A minibinder against a GPP34 family phosphoprotein

The surface that the binder covered on its target, a GPP34 family phosphoprotein from Actinomycetes, combined a group of arginines and lysines, an exposed loop proline and an alanine-rich helix near the C-terminus. All structures and outcomes were computed rather than measured, with each effect read from a comparison of predicted interfaces.

Target sequence: MTNLTLPEEFMLIALDDDSGRGKTRPGTDYAVAGMALVELSLSGRVEVGDDEVVRVVDKTPMGNSFLDGQLSKIAADGGTAELKDVLKHTRKGVVEGTVNSLVSQGVLKQEKKRVLGLVPVNRYPKGQDGPELAVRKRLDEVVLQGQDPDERTASLIAVLHGARLWKLAFPDADRKQVKKRMEEISEGSWIKPAVAYTVKRTRIAIAAAAAGG

Starting binder, 71 residues in three helices: LRFREGYTRRLREFMLRFYDFLMTYDHLDPDDPEDMRIFRAAFENRSRNLDPEEMEIARDIYREVLEIIRR

At the start, the loop after the binder's first helix, with the beginning of its second, set acidic side chains against target Arg25, Arg164, Lys179 and Arg203. Binder Tyr25 lay between target Pro26 and the alanine-rich helix. Every substitution below was in the binder, and each variant was made from and compared with the best design so far, called the reference.

The first variant combined T24S and V65L. Binder Thr24, in the first helix, rested on target Pro26, while Val65, in the third, had no lasting contact. The variant's predicted affinity rose far above that of the starting design, and it became the reference. Ser24 only grazed the target loop around Pro26, and Leu65 stayed off the interface. The binder shifted, bringing its Phe3 and Leu16 onto target Leu116 and taking its Phe21 off target Ala210. Removing threonine's methyl group may have allowed this, but neither substitution was tested alone.

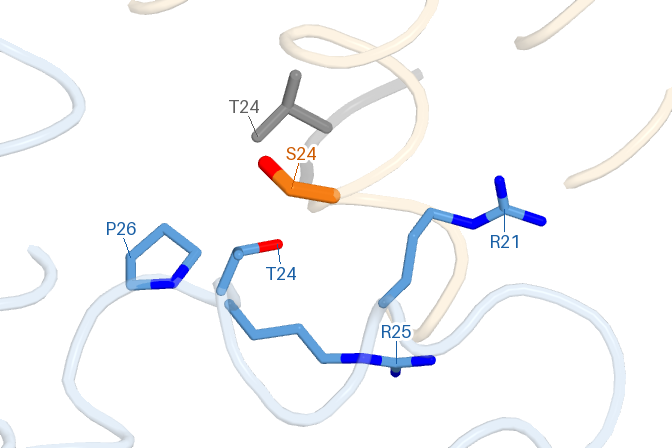
T24S beside target Arg21, Thr24, Arg25 and Pro26, with the old side chain in gray, the new one in orange and target residues in blue. Dashes in these pictures mark polar contacts in a single prediction; a bond that most other predictions lack is treated as absent in the text.

Next came D32T and E34P. In the binder loop, Asp32 formed salt bridges with target Arg164 and Lys179 and touched Trp166, while binder Glu34 leaned on Arg164 from the second helix. With this pair, predicted binding weakened sharply, and no reliable bound arrangement emerged. Two negative charges had been removed opposite a basic patch, and proline may also have disturbed the helix.

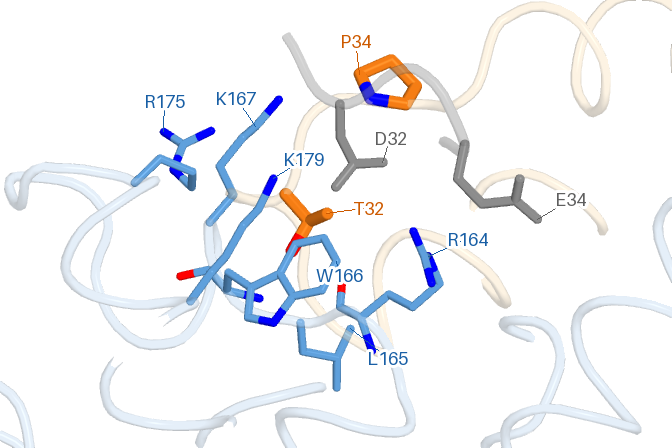
D32T and E34P laid onto the reference pose, near target Arg164, Trp166 and Lys179.

L16I, A42R and N45S altered three helical contacts. Binder Leu16 lay against target Leu116 and Val119, Ala42 sat on target Ala210, and Asn45 hydrogen-bonded to the target backbone at Ala210 and Ala211. Against the reference, this variant was predicted to be far weaker. It could not be placed with confidence. A long, charged arginine plausibly fitted poorly where two alanines had met, although the other substitutions may have contributed.

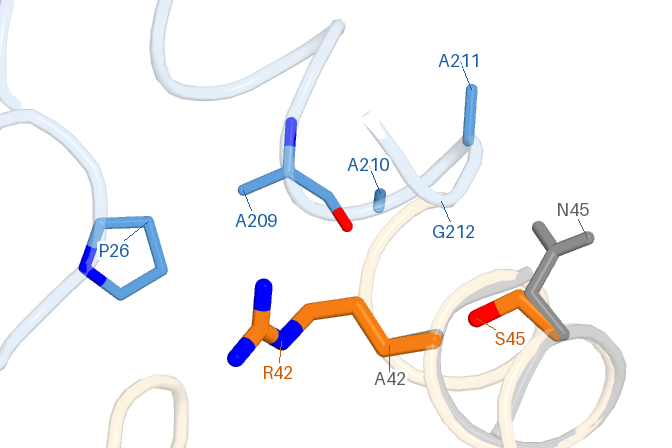
N45S and A42R laid onto the reference pose, with target Pro26 and Ala209 through Gly212.

F3H and I69L lay near the binder's two ends, where Phe3 contacted target Leu116 and Ile69 brushed target Lys167. In the prediction, they left the binder about equally potent, and they were not kept. His3 had no persistent contact, and Leu69 still brushed Lys167. Binder Met15 and Tyr19 picked up target Leu116 and Val115, respectively, perhaps making up for the lost phenylalanine.

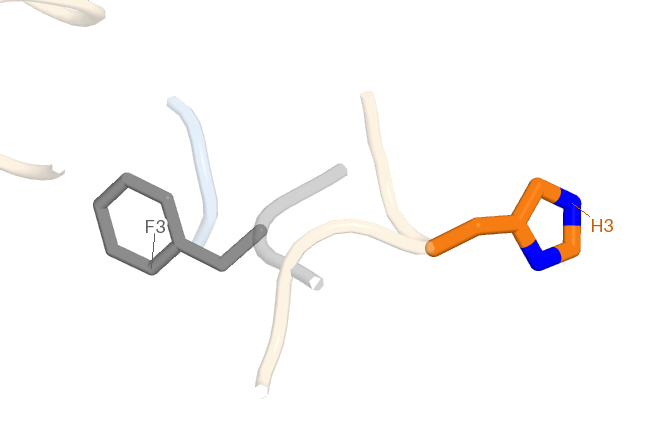
F3H, with the earlier binder laid onto the new pose and no target residue near enough to draw.

Y25M, D35E and I38F were tried together. Binder Tyr25 lay on target Pro26, Asp35 paired with target Arg164, and Ile38 fitted against target Arg164 and Ile206. The combination was likely a major setback, yielding no dependable pose. Glutamate kept the charge but lengthened its reach, and phenylalanine added bulk, so crowding near Arg164 was one possible cause. Loss of the ring on Pro26 was another.

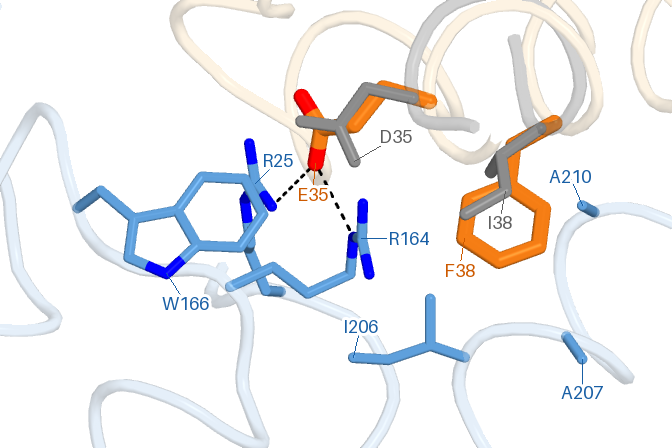
I38F and D35E among target Arg25, Arg164, Trp166, Ile206, Ala207 and Ala210.

A41I enlarged a residue of the binder's second helix that touched target Ala210. The substitution increased the binder's predicted affinity, and this variant became the reference. Ile41 kept the Ala210 contact, while binder Arg2 and Met15 gained target Leu116 and binder Phe3 gained target Val119. The target's small alanines probably left room for a larger hydrophobic side chain to bury more surface.

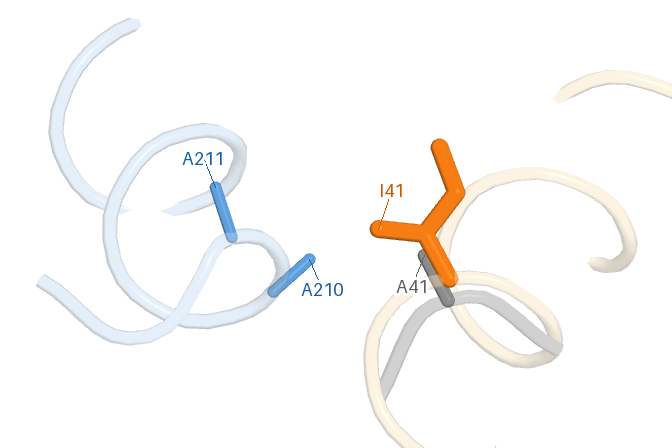
A41I next to target Ala210 and Ala211.

D29W and N45M replaced two polar residues. Binder Asp29 formed salt bridges from the loop to target Arg175 and Lys179, and Asn45 bonded to the target backbone at Ala210 and Ala211. The variant's computed affinity sank far below the reference. Trp29 lay against target Trp166, Arg175 and Lys179, and Met45 against target Ala211, but the binder moved and its N-terminus left target Leu116 and Val119. The added nonpolar contact apparently did not repay the lost salt bridges and hydrogen bonds.

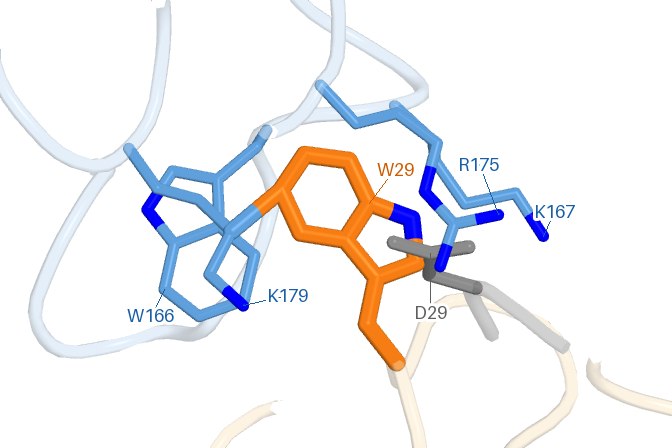
D29W with target Trp166, Lys167, Arg175 and Lys179.

Another variant carried R2M, Y19F and H27V. Binder Arg2 and Tyr19 both touched the target loop around Leu116, while His27, in the binder loop, nestled against target Arg25, Leu165 and Leu168. With these substitutions, modelled binding weakened greatly, and the binder's position became uncertain. A short, branched valine may have been unable to fill the histidine's place, though its effect was not isolated.

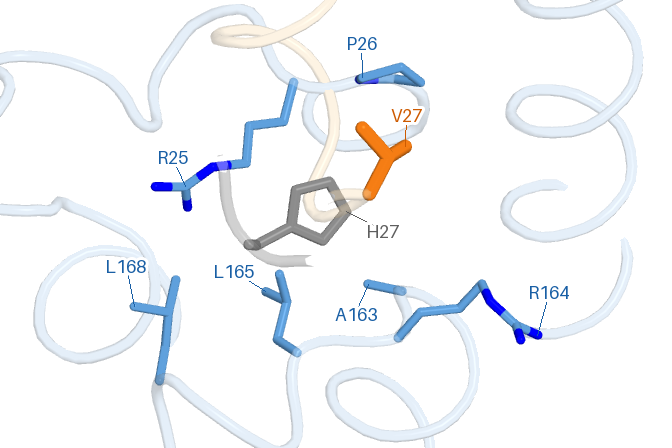
H27V laid onto the reference pose, near target Arg25, Ala163, Arg164, Leu165 and Leu168.

R2S, S24A and H27F changed binder Arg2, on target Leu116 and Gly117, Ser24, at the edge of the target's Pro26 loop, and His27, among target Arg25, Leu165 and Leu168. Compared with the reference, predicted binding was much weaker. No trustworthy pose was found. Phenylalanine preserved a ring at position 27 but was larger and lacked histidine's nitrogens, which hinted that size or polarity mattered there.

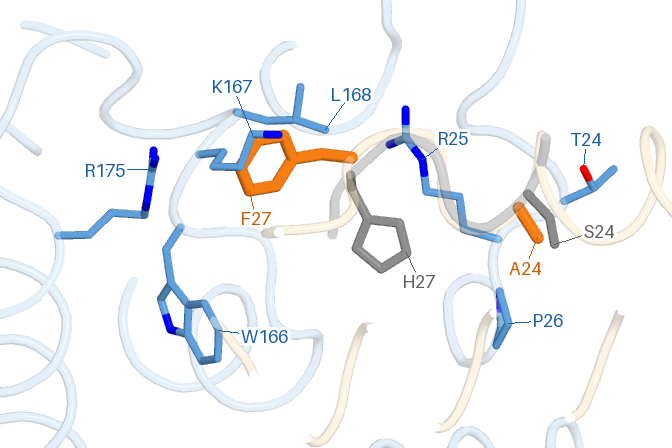
H27F and S24A laid onto the reference pose, near target Arg25, Pro26, Trp166 and Leu168.

F39L altered a residue in the binder's second helix that had no regular contact with the target. It rendered the binder far less potent in the prediction, with no convincing placement. The interface contacts did not explain this result.

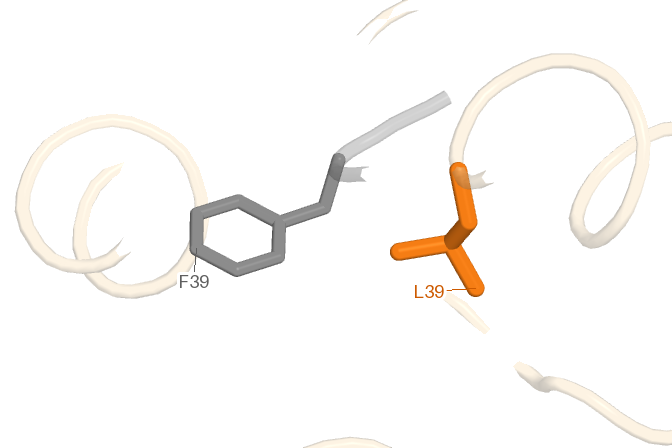
F39L, with no target residue close enough to draw.

F39L was then combined with Y25F and R37E. Of the three original binder residues, only Tyr25 consistently touched the target, at Pro26. The set was likely an improvement, and all three substitutions entered the reference. Phe25 contacted target Pro26, Ala209 and Ala210, while Glu37 and Leu39 stayed off the interface. In the shifted pose, binder Asp20 paired with target Lys23, Ser24 settled on target Pro26, and His27 hydrogen-bonded to the backbone of target Ala163, though some contacts with target Leu116 and Val119 were lost. Dropping the tyrosine hydroxyl may have suited the nonpolar proline and alanines, and Glu37 may have complemented the basic surface from a distance. No single substitution could be credited, but the effect of F39L evidently depended on its companions.

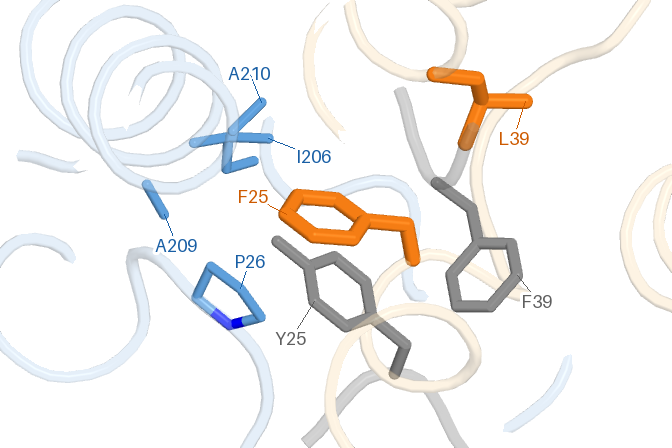
Y25F and F39L with target Pro26, Ile206, Ala209 and Ala210.

A42G removed the methyl group with which binder Ala42 met target Ala210. The change greatly decreased predicted affinity. Gly42 hardly reached Ala210, and the binder moved, gaining other salt bridges but losing its links from Asp20 to target Lys23 and from His27 to target Ala163. Glycine probably cost both a close nonpolar fit and some helix stability.

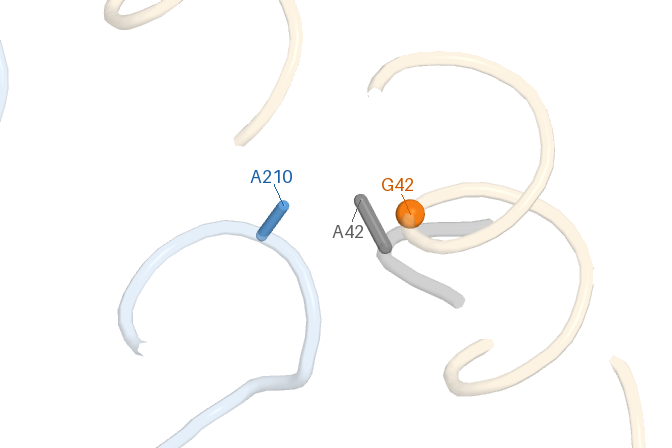
A42G opposite target Ala210.

H27F returned alongside E34D. Binder His27 now hydrogen-bonded to target Arg25 and the Ala163 backbone and lay against Arg164 and Leu165, whereas Glu34 only skimmed target Arg203. The variant's predicted affinity fell far below the reference, and no reliable pose remained. Phenylalanine could make neither hydrogen bond, so it was the likelier cause, though aspartate's weaker preference for helices could have added to the loss.

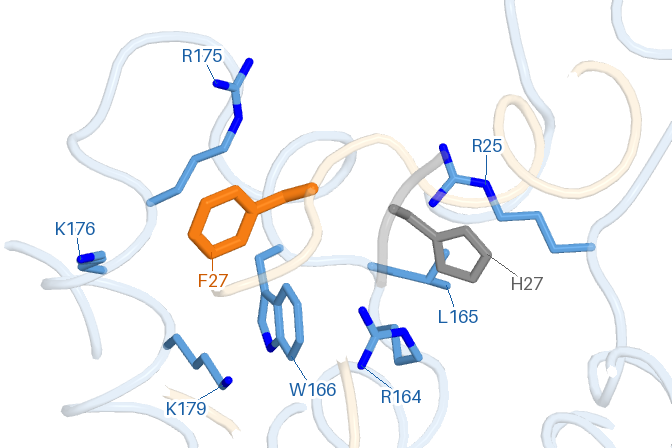
H27F with target Arg25, Arg164, Leu165, Trp166 and Lys179.

F25Y and H27Q restored the hydroxyl on the binder ring facing target Pro26, Ala209 and Ala210, and replaced the histidine bonded to target Arg25 and Ala163. With both, computed binding weakened severely, leaving the arrangement unresolved. Glutamine could offer hydrogen bonds but no rigid ring, and the hydroxyl may have been costly to bury. Either could have accounted for the result.

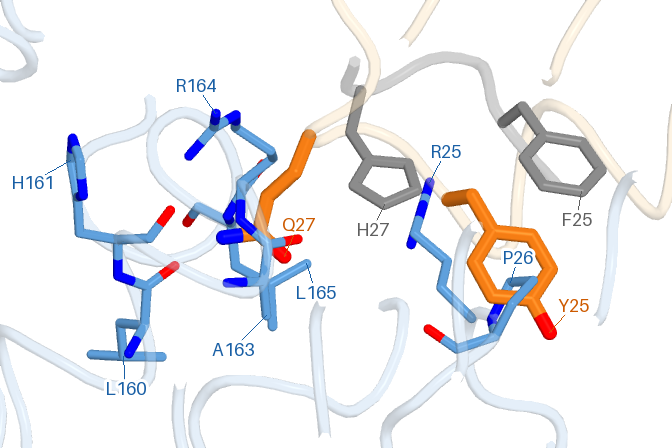
H27Q and F25Y laid onto the reference pose, near target Arg25, Pro26, Ala163, Arg164 and Leu165.

L16W and I38D changed two hydrophobic contacts, binder Leu16 on target Leu116 and binder Ile38 on target Ile206 and Ala207. Set against the reference, the variant was modelled as far weaker. Trp16 reached target Val119, and Asp38 paired with target Arg164 and touched Ala210, but the displaced binder lost its Ser24 and Phe25 contacts with target Pro26. The new charge may have drawn the helix from its nonpolar seat, or the tryptophan's bulk may have forced the move.

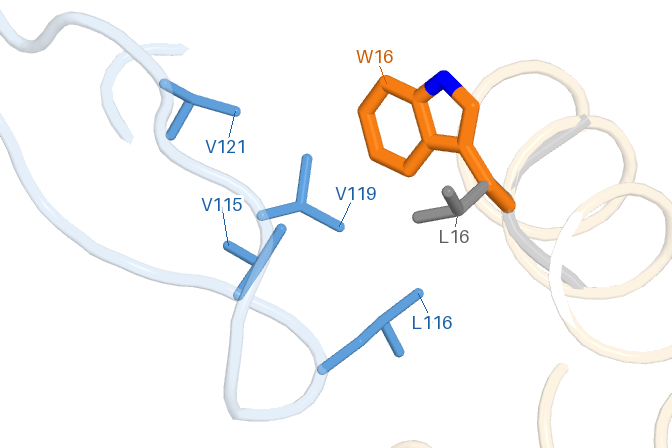
L16W near target Val115, Leu116, Val119 and Val121, with the earlier binder laid onto the new pose.

S24A, this time alone, removed the hydroxyl from a binder residue resting on target Pro26. It was expected to leave the binder about equally potent, and serine was retained. Ala24 kept the proline contact, although binder His27 no longer lay against target Arg164. The hydroxyl seemed dispensable in this pose.

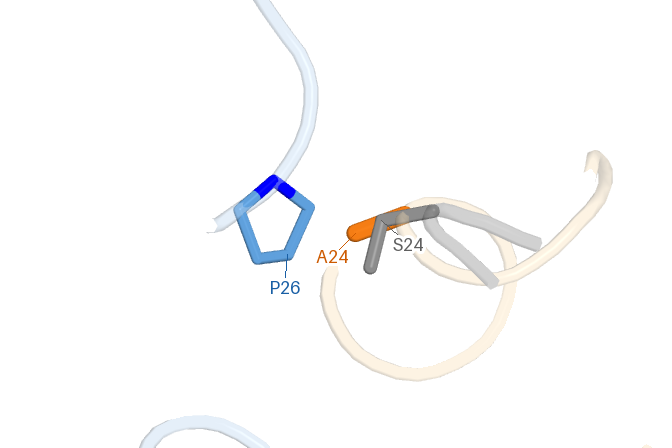
S24A beside target Pro26.

L28A, E34K and D35E all faced the basic patch. Binder Leu28 lay along target Arg164, Glu34 skimmed target Arg203, and Asp35 formed salt bridges with both arginines. The set was likely a large setback, and the binder found no well-defined position. Lost packing, a lysine near the arginines and a longer acid at position 35 were all plausible causes.

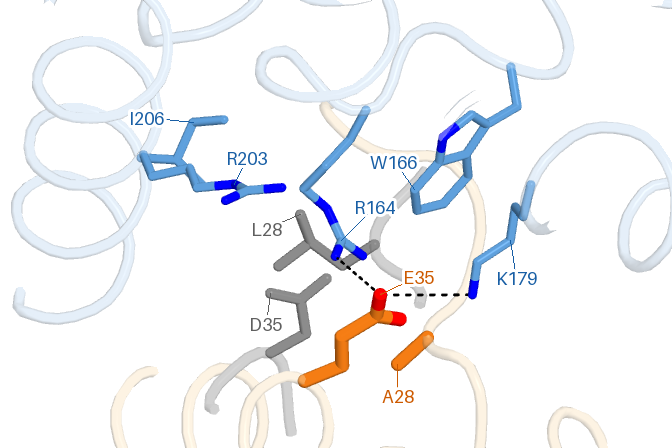
D35E and L28A with target Arg164, Trp166, Lys179, Arg203 and Ile206.

D35Q exchanged the binder aspartate bridging target Arg164 and Arg203 for a longer, neutral amide. This substitution sharply decreased the binder's predicted affinity. Gln35 lay against target Trp166 instead, and the shifted binder lost contacts with target Lys23 and Pro26 while its N-terminus gained target Leu116 and Val119. Since only one residue had changed, the short carboxylate appeared to help position the whole interface.

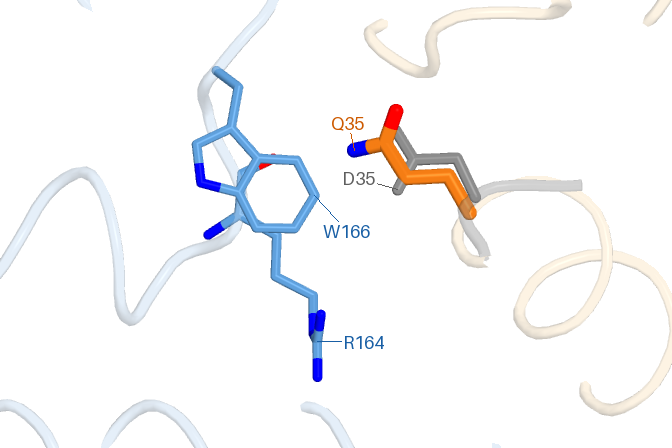
D35Q near target Arg164 and Trp166, with the earlier binder laid onto the new pose.

The best design overall carried T24S, Y25F, R37E, F39L, A41I and V65L. It was predicted to bind far better than the start, with a confidently modelled interface.

Final sequence: LRFREGYTRRLREFMLRFYDFLMSFDHLDPDDPEDMEILRIAFENRSRNLDPEEMEIARDIYRELLEIIRR

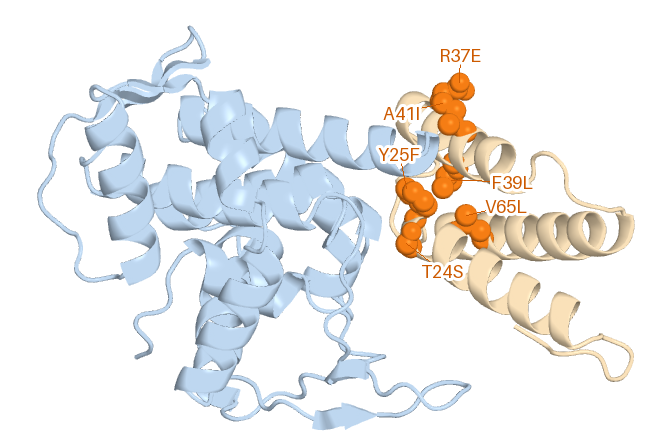
The final complex, with the target in pale blue, the binder in pale orange and side chains that differ from the start as orange spheres.

The predictions favored an acidic binder surface opposite the target's basic residues. The clearest case was binder Asp35, between target Arg164 and Arg203, since every variant with glutamate or glutamine there fared far worse. Around it, binder Asp20 paired with target Lys23, Asp26 with target Arg25, Asp29 and Asp31 with target Lys179, and Asp32 with target Arg164, though none of these was tested alone. Histidine was favored at binder position 27, where it both packed and hydrogen-bonded. Variants with valine, phenylalanine or glutamine there all scored poorly, always with other substitutions present.

Over target Pro26 and the alanine-rich helix, the predictions favored closely fitted, mostly nonpolar binder residues: serine or alanine at 24, phenylalanine at 25, isoleucine at 38 and 41, and alanine at 42. They disfavored glycine at 42, along with combinations that put charge at 38 or 42 or stripped acids from the loop. Extra contacts around target Leu116 came and went in both better and worse variants, and did not make up for losing the hold on Pro26 and the basic patch.